Engineer: The starting design is a 79-residue minibinder against the peptidase M15A C-terminal domain-containing protein from a Desulfobacterales bacterium. How does it sit?

Target: MIKFKDDLIRHEFYRLDKRLMAVIYLIGGFARQEFKKDITITCAYRGDSGTHKDWRAVDMRTRNLSSEEGDKLVAFVNDHIDYGDGKHFVIKDERLPGSSQNWTAPHIHVQVPPRDEVKLRA

Starting binder: MSSRIKAQKLLFEFFLLHARDDDGDFTKKDLQAFLKILVEVAGFNEKLIKKIIKKSKNMSDEDFLEYLFKQYEKMFDDD

Computed backbone of the complex, before any changes:
């Protein structure tokens, strides 16, 4: 199922862009089916990030995933979901130090666009 | 089953399981709103979703969720 780092993030989850919630459910379903593992959300709203500030992004814990499982999850999302603007991806692998500007711990970042359609690929 | 249909099945199944475990937090309106998102994001058949939403008007929150599980099985019954 979907787990949360704390109760604040759990309540924030229901305020997220509904398109993002759909992407999160797809990821959760994949992780449950392929790895028998739950997905933990460690960040939802954050005032210092444009996507997190707009309720359009989450960060997911990766410490419970093997390197291979993380790779498969990223590949699954990139293979099945189009961000919609022709430029960005729904999922960003931020497991390595320096992979994001304010990197503090391994995570995977998931986001949807402000205006363009996010869609399952045909 | 195509890759897209498999992803649709996975998404809808997990949504329903999450909604069932989320006792009292998913109202009928929340379910209806999410069904519209399935059309927008996941390419679910709009006519079918509109019929499901229309039929929900005469159901309680709990009855609608049960009805959605039945619709899921009808859509993806390839076992």
């Amino acid at each position: 199922m979907i787990k949360f780092k704390d109760d604040l993030i759990r309540h924030e989850f229901y305020r997220l862009d509904k398109r993002l919630m759909a992407v999160i459910y797809l990821i959760g379903g994949f992780a449950r089916q392929e790895f028998k593992k739950d997905i933990t959300i460690t960040c939802a709203y954050r005032g210092d990030s444009g996507t997190h500030k707009d309720w359009r992004a989450v960060d997911m814990r990766t410490r419970n995933l093997s390197s291979e499982e993380g790779d498969k999850l990223v590949a699954f999302v990139n293979d099945h979901i189009d961000y919609g603007d022709g430029k960005h991806f729904v999922i960003k692998d931020e497991r390595l130090p320096g992979s994001s500007q304010n990197w503090t711990a391994p995570h995977i970042h998931v986001q949807v666009p402000p205006r363009d359609e996010v869609k399952l690929r045909a | 089953m195509s890759s897209r249909i498999k992803a649709q099945k996975l998404l809808f199944e997990f949504f329903l399981l999450h909604a069932r475990d989320d006792d009292g937090d998913f109202t009928k309106k929340d379910l209806q709103a999410f069904l519209k998102i399935l059309v927008e994001v996941a390419g679910f058949n709009e006519k079918l979703i509109k019929k499901i939403i229309k039929k929900s008007k005469n159901m309680s929150d709990e009855d609608f969720l049960e009805y959605l599980f039945k619709q899921y099985e009808k859509m993806f019954d390839d076992d």

Analyst: Its first two helices and their connecting loop lie against a mostly helical target surface. All structures and outcomes here are computed, not measured, with each effect drawn from comparing predicted interfaces. Each variant is judged against the parent, the best design so far.

Engineer: Binder His18 touches target Ile2 and Tyr25 and hydrogen-bonds to target Tyr14. Does p.His18Leu sacrifice predicted binding strength?

Analyst: Yes, heavily. No reliable binding arrangement emerges. Leucine cannot make that hydrogen bond, which probably helps position the binder.

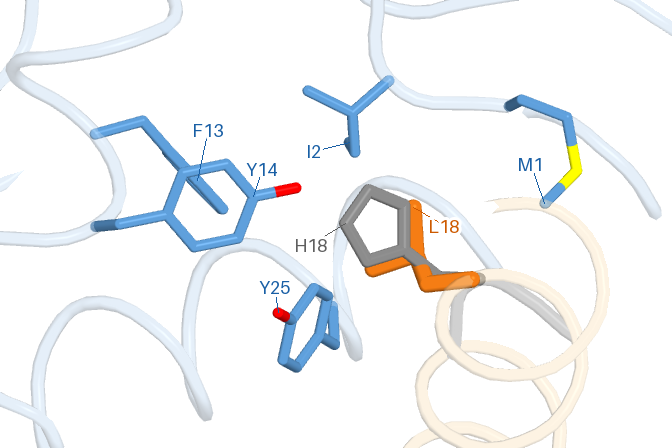
The p.His18Leu change on the parent's pose near target Tyr14 and Tyr25, with the old side chain gray, the new orange and target residues blue. Only one of the repeated predictions is pictured each time, with dashes for its possible hydrogen bonds; the discussion ignores those that don't recur across predictions.

Engineer: Binder Ile37, in helix 2, rests against target Lys18. What's the verdict on p.Ile37Phe?

Analyst: Unfavourable, with much weaker predicted binding and no dependable placement. The rigid ring may be too bulky here.

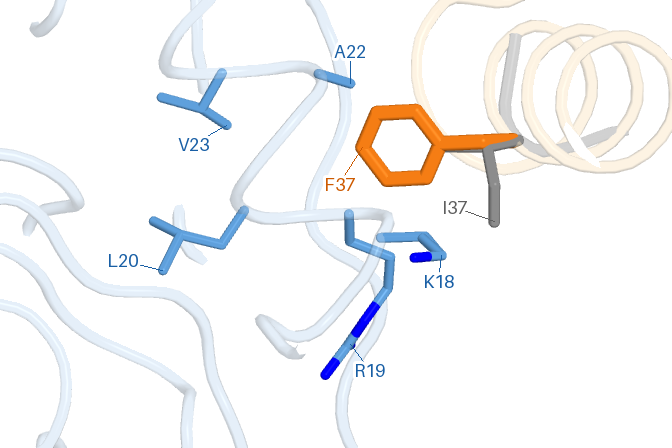
The p.Ile37Phe change on the parent's pose near target Lys18 and Arg19.

Engineer: Further along, binder Ala42 contacts target Leu120. Would p.Ala42Lys be expected to raise or lower binding?

Analyst: Lower it sharply. The docking becomes uncertain, perhaps because a long, charged chain suits this hydrophobic contact poorly.

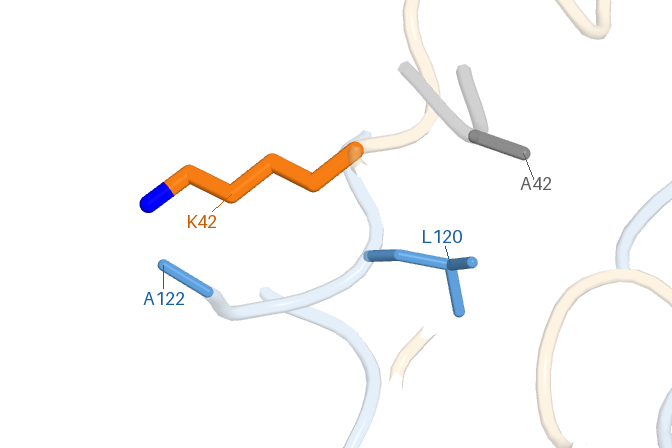
The p.Ala42Lys change on the parent's pose near target Leu120 and Ala122.

Engineer: Binder Phe14, in helix 1, nestles among target Met1, Ile2, Tyr25, Gly28, Gly29 and Arg32. Is predicted binding preserved, improved or reduced following p.Phe14Tyr?

Analyst: Improved, so this becomes the parent. The ring keeps its neighbours and gains hydrogen bonds to the backbone of target Met1 and Ile2. Those plausibly help an aromatic residue settle here.

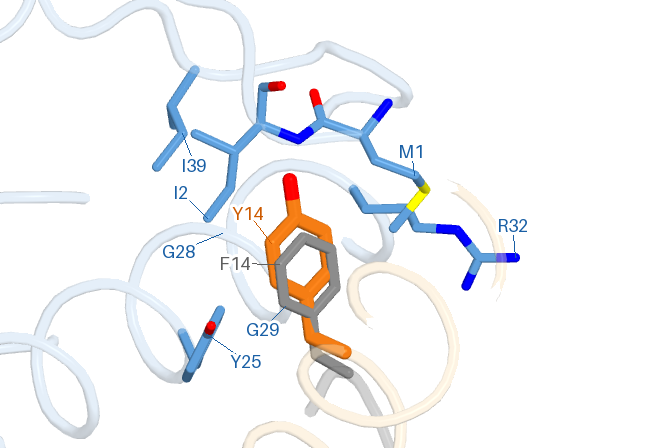
The p.Phe14Tyr change among target Met1, Ile2, Tyr25 and Arg32.

Engineer: Binder Val41 leans on target Arg19 and makes a backbone hydrogen bond with target Leu120. With p.Val41Ala, would the modelled binder hold on more firmly?

Analyst: No, far less firmly, and its position is unresolved. Alanine offers the same backbone groups, so the loss of valine's branched packing surface is the likelier cause.

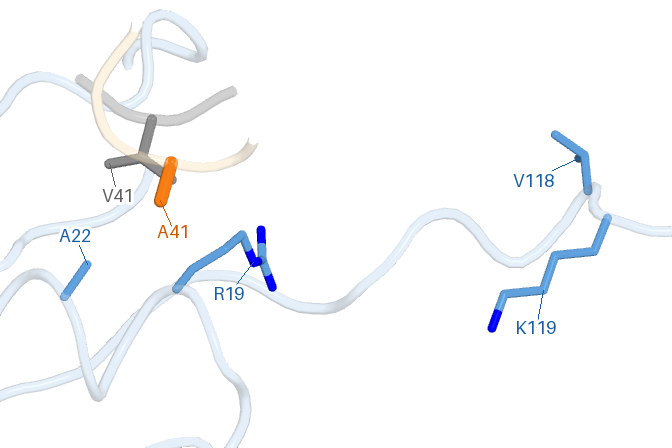
The p.Val41Ala change near target Arg19 and Val118.

Engineer: Binder Leu17 lies against target Met1 and Arg32. Is the p.Leu17Asp version predicted to bind better than the parent?

Analyst: Yes, it's the better binder, and it is carried forward alongside Tyr14. Aspartate still touches target Met1 and forms a salt bridge with Arg32, so charge pairing probably explains the gain. Binder Ala33 and Ile37 gain contacts with target Lys18 and Arg19 respectively, while binder Tyr14 loses its hydrogen bond to Met1.

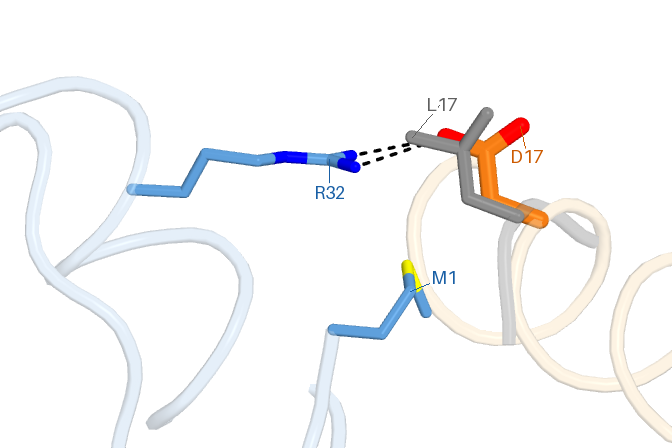
The p.Leu17Asp change beside target Met1 and Arg32.

Engineer: Binder Leu11 sits against target Ala22 and Leu26. Does p.Leu11Trp sacrifice predicted strength?

Analyst: Yes, a great deal, leaving no trustworthy complex. Tryptophan is hydrophobic but probably too large for the space between the helices.

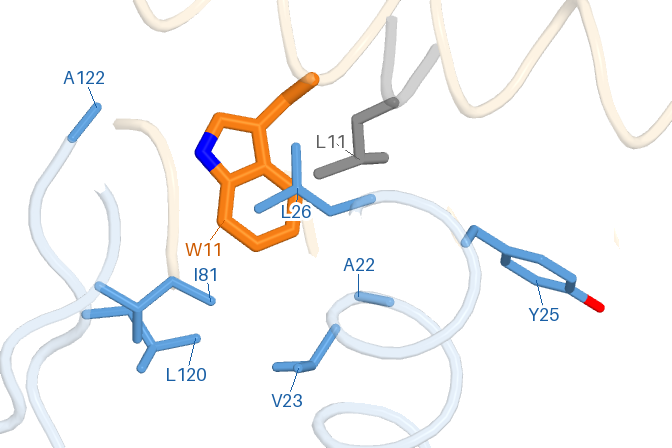
The p.Leu11Trp change near target Ala22 and Leu26.

Engineer: Binder Phe15 contacts target Tyr25. What's the verdict on p.Phe15Tyr?

Analyst: Unfavourable, with weaker predicted binding. The ring still meets target Tyr25, and binder Tyr14 regains its bond to Met1. However, binder Asp17, His18 and Ala33 lose contact with target Met1, Phe13 and Lys18 respectively. The unpartnered hydroxyl may nudge the interface.

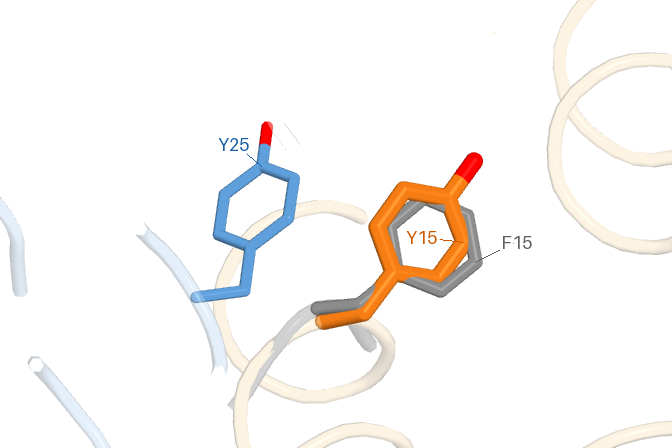
The p.Phe15Tyr change beside target Tyr25.

Engineer: Back at binder Leu11, against target Ala22 and Leu26, would p.Leu11Lys be expected to raise or lower binding?

Analyst: Lower it greatly, with no clear docking. Burying a charge there is probably costly. Together with tryptophan, this suggests both size and hydrophobicity matter.

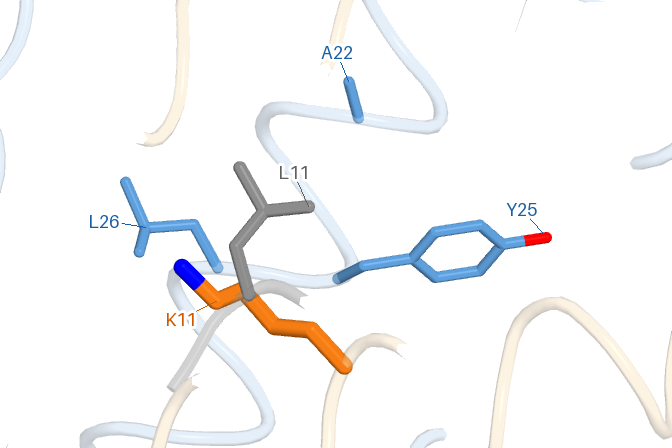
The p.Leu11Lys change near target Ala22, Tyr25 and Leu26.

Engineer: In the binder's loop, Phe26 rests on target Tyr14. Is predicted binding preserved, improved or reduced following p.Phe26Asp?

Analyst: Much reduced, and the binder finds no convincing position. A small carboxylate presumably cannot replace the packing between two rings.

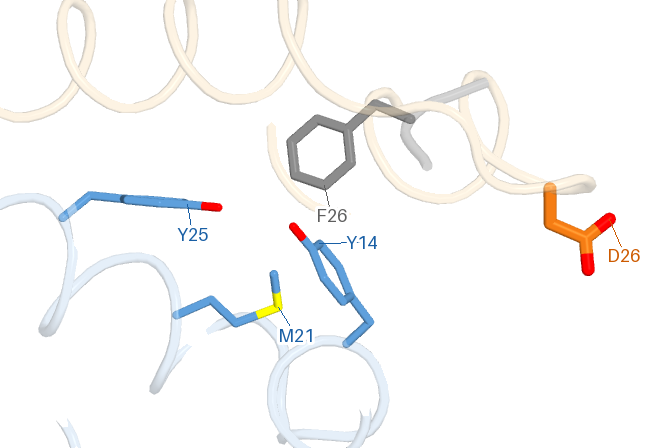
The p.Phe26Asp change on the parent's pose near target Tyr14 and Met21.

Engineer: Binder Tyr14 fills the site around target Gly28 and Gly29 and hydrogen-bonds to the backbone of Ile2. With p.Tyr14Leu, would the modelled grip be firmer?

Analyst: No, about as firm as before, and the parent stays. Leucine keeps target Ile2, Tyr25, Gly28, Gly29 and Arg32 as neighbours, though both it and binder Asp17 lose touch with Met1. The hydrogen bond is gone too, so suitable hydrophobic packing can apparently suffice.

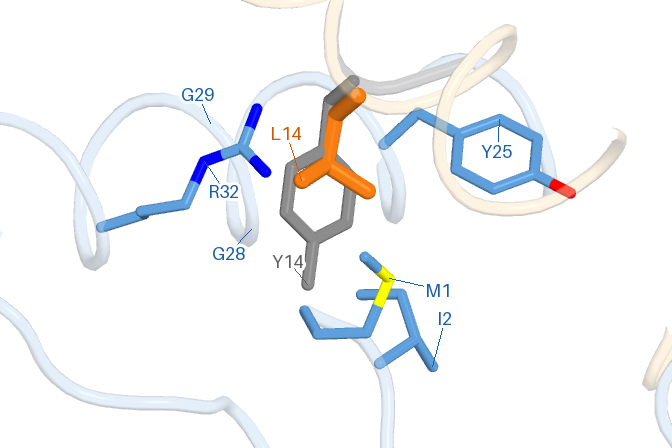
The p.Tyr14Leu change among target Ile2, Tyr25, Gly28 and Gly29.

Engineer: Binder Ala7 only grazes target Leu26 and His80. Is the p.Ala7Leu version predicted to bind better?

Analyst: No, it's a far poorer binder. Leucine packs against both and reaches target Phe76, and binder Tyr14 regains its Met1 bond. But binder Glu13 loses its salt bridge to target Arg32, and binder Asp17 and His18 lose packing. The extra bulk may lever helix 1 out of place.

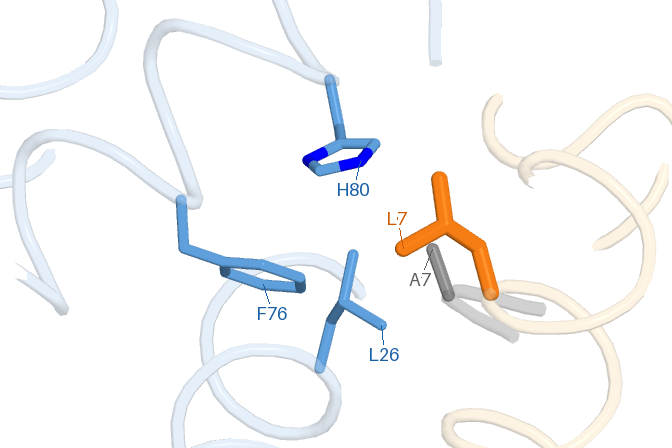
The p.Ala7Leu change near target Leu26, Phe76 and His80.

Engineer: Binder Arg4 has no persistent target contact in the parent. Does p.Arg4Leu sacrifice predicted strength?

Analyst: Yes, severely. Leucine just brushes target His80, and the binder shifts. Binder Ser3 and Tyr14 lose their hydrogen bonds, and Glu13 its salt bridge. Arginine's own contacts don't explain this.

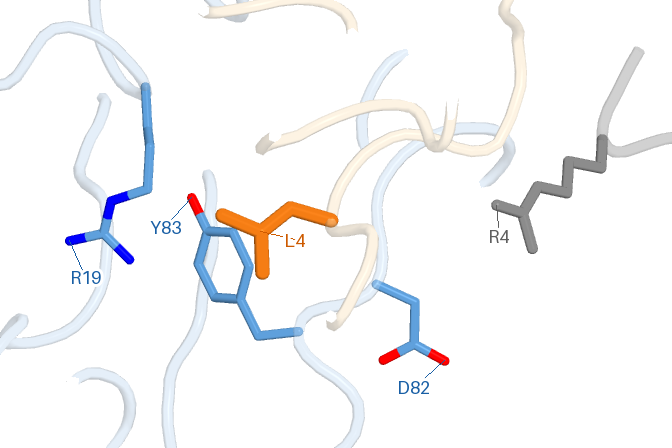
The p.Arg4Leu change, with the parent overlaid on the variant's pose, near target Arg19, Asp82 and Tyr83.

Engineer: Binder Leu10 lies over target Gly29 and Gln33. What's the verdict on p.Leu10Phe?

Analyst: Unfavourable, with much weaker predicted binding. The ring keeps both contacts and adds target Phe30, and binder Tyr14 bonds to Met1 again. Yet binder Asp17 and His18 lose their packing against Met1. The ring may fit this close approach poorly.

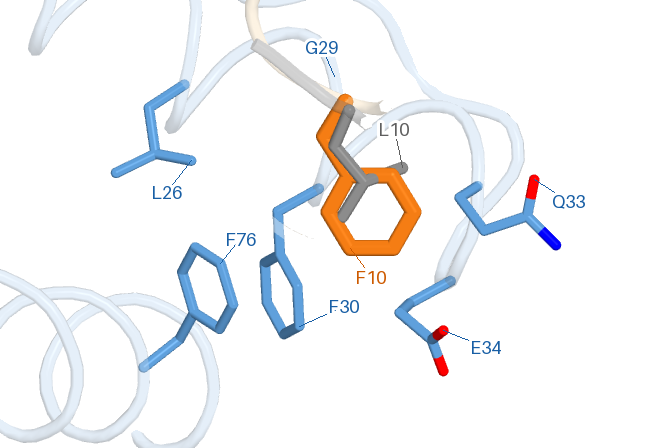
The p.Leu10Phe change near target Gly29, Phe30 and Gln33.

Engineer: At that same leucine, over target Gly29 and Gln33, would p.Leu10Pro be expected to raise or lower binding?

Analyst: Lower it drastically, with no credible arrangement. Proline lacks the backbone hydrogen a helix needs, so it probably distorts helix 1 as well as removing leucine's packing.

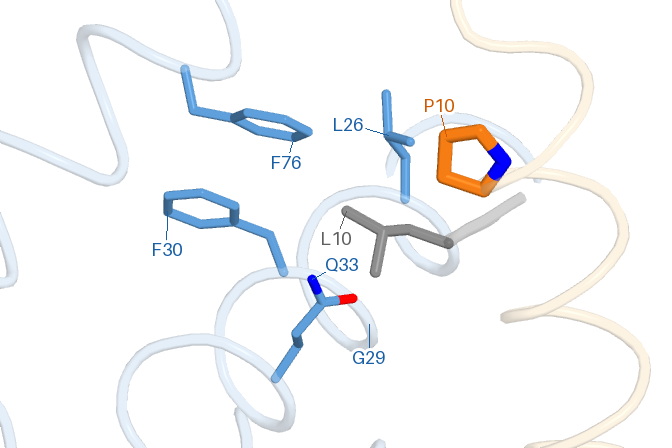
The p.Leu10Pro change near target Gly29 and Gln33.

Engineer: Binder Tyr14 has its ring by target Gly28 and Gly29 and its hydrogen bond to Ile2. Is predicted binding preserved, improved or reduced following p.Tyr14Phe?

Analyst: Reduced. The ring keeps its neighbours but loses the bond. Binder Asp17 and His18 lose target Met1, and His18 also loses target Phe13. The hydroxyl seems useful on a ring here, though the contacts don't explain why leucine manages without one.

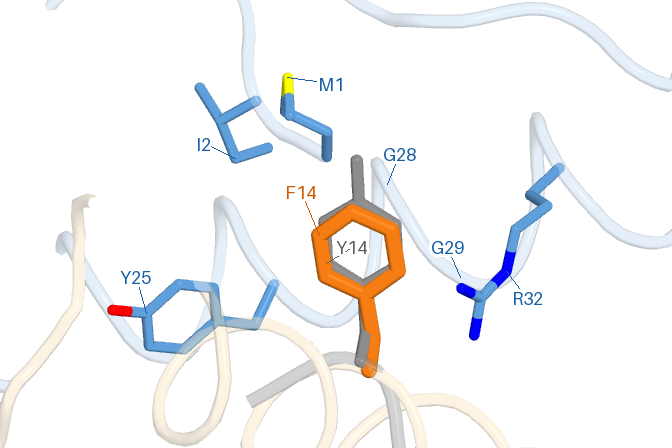
The p.Tyr14Phe change among target Met1, Ile2, Gly28 and Gly29.

Engineer: Binder Ser3 hydrogen-bonds to target His80. With p.Ser3His, would the modelled binder hold on more firmly?

Analyst: No, less firmly. Histidine hardly reaches His80, probably being too large for serine's bonding geometry. Binder Asp22 gains a salt bridge with target Arg10, but binder His18 and Ile37 lose contacts.

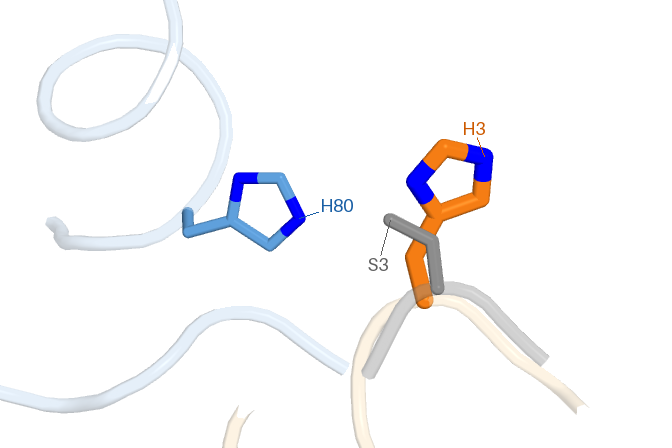
The p.Ser3His change beside target His80.

Engineer: Which design comes out best?

Analyst: The one carrying p.Phe14Tyr/p.Leu17Asp. It is predicted to bind far better than the start, with a confidently modelled interface.

Final binder: MSSRIKAQKLLFEYFLDHARDDDGDFTKKDLQAFLKILVEVAGFNEKLIKKIIKKSKNMSDEDFLEYLFKQYEKMFDDD

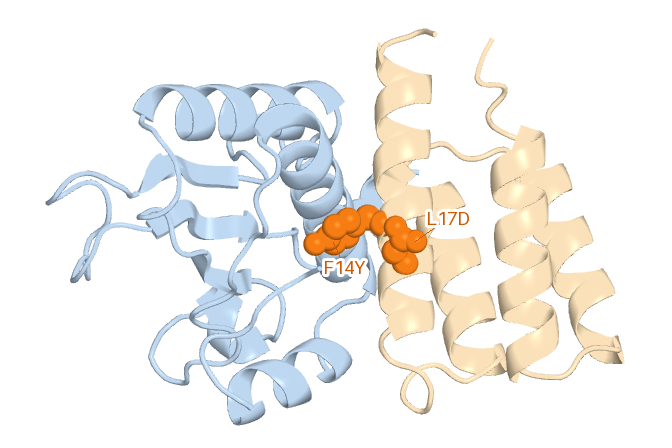
The whole final complex, with the target pale blue, the binder pale orange and side chains that differ from the start as orange spheres.

Engineer: What does this target want from a binder?

Analyst: The predictions favour closely fitted hydrophobic side chains: binder Leu10 over target Gly29, Leu11 against Ala22 and Leu26, Phe15 on Tyr25, Phe26 on Tyr14, and Ile37 and Val41 by Lys18 and Arg19. Binder position 14 favours tyrosine or leucine over phenylalanine.

Around that packing, they favour polar partners: binder Asp17 and Glu13 for target Arg32, binder His18 for target Tyr14, and binder Ser3 for target His80. They also favour keeping binder Arg4, for unclear reasons.

They disfavour extra bulk at binder positions 3, 7, 10, 11 and 37, charge at 11, 26 and 42, a hydroxyl at 15, trimming Val41, and proline at 10. An added contact can cost better ones elsewhere.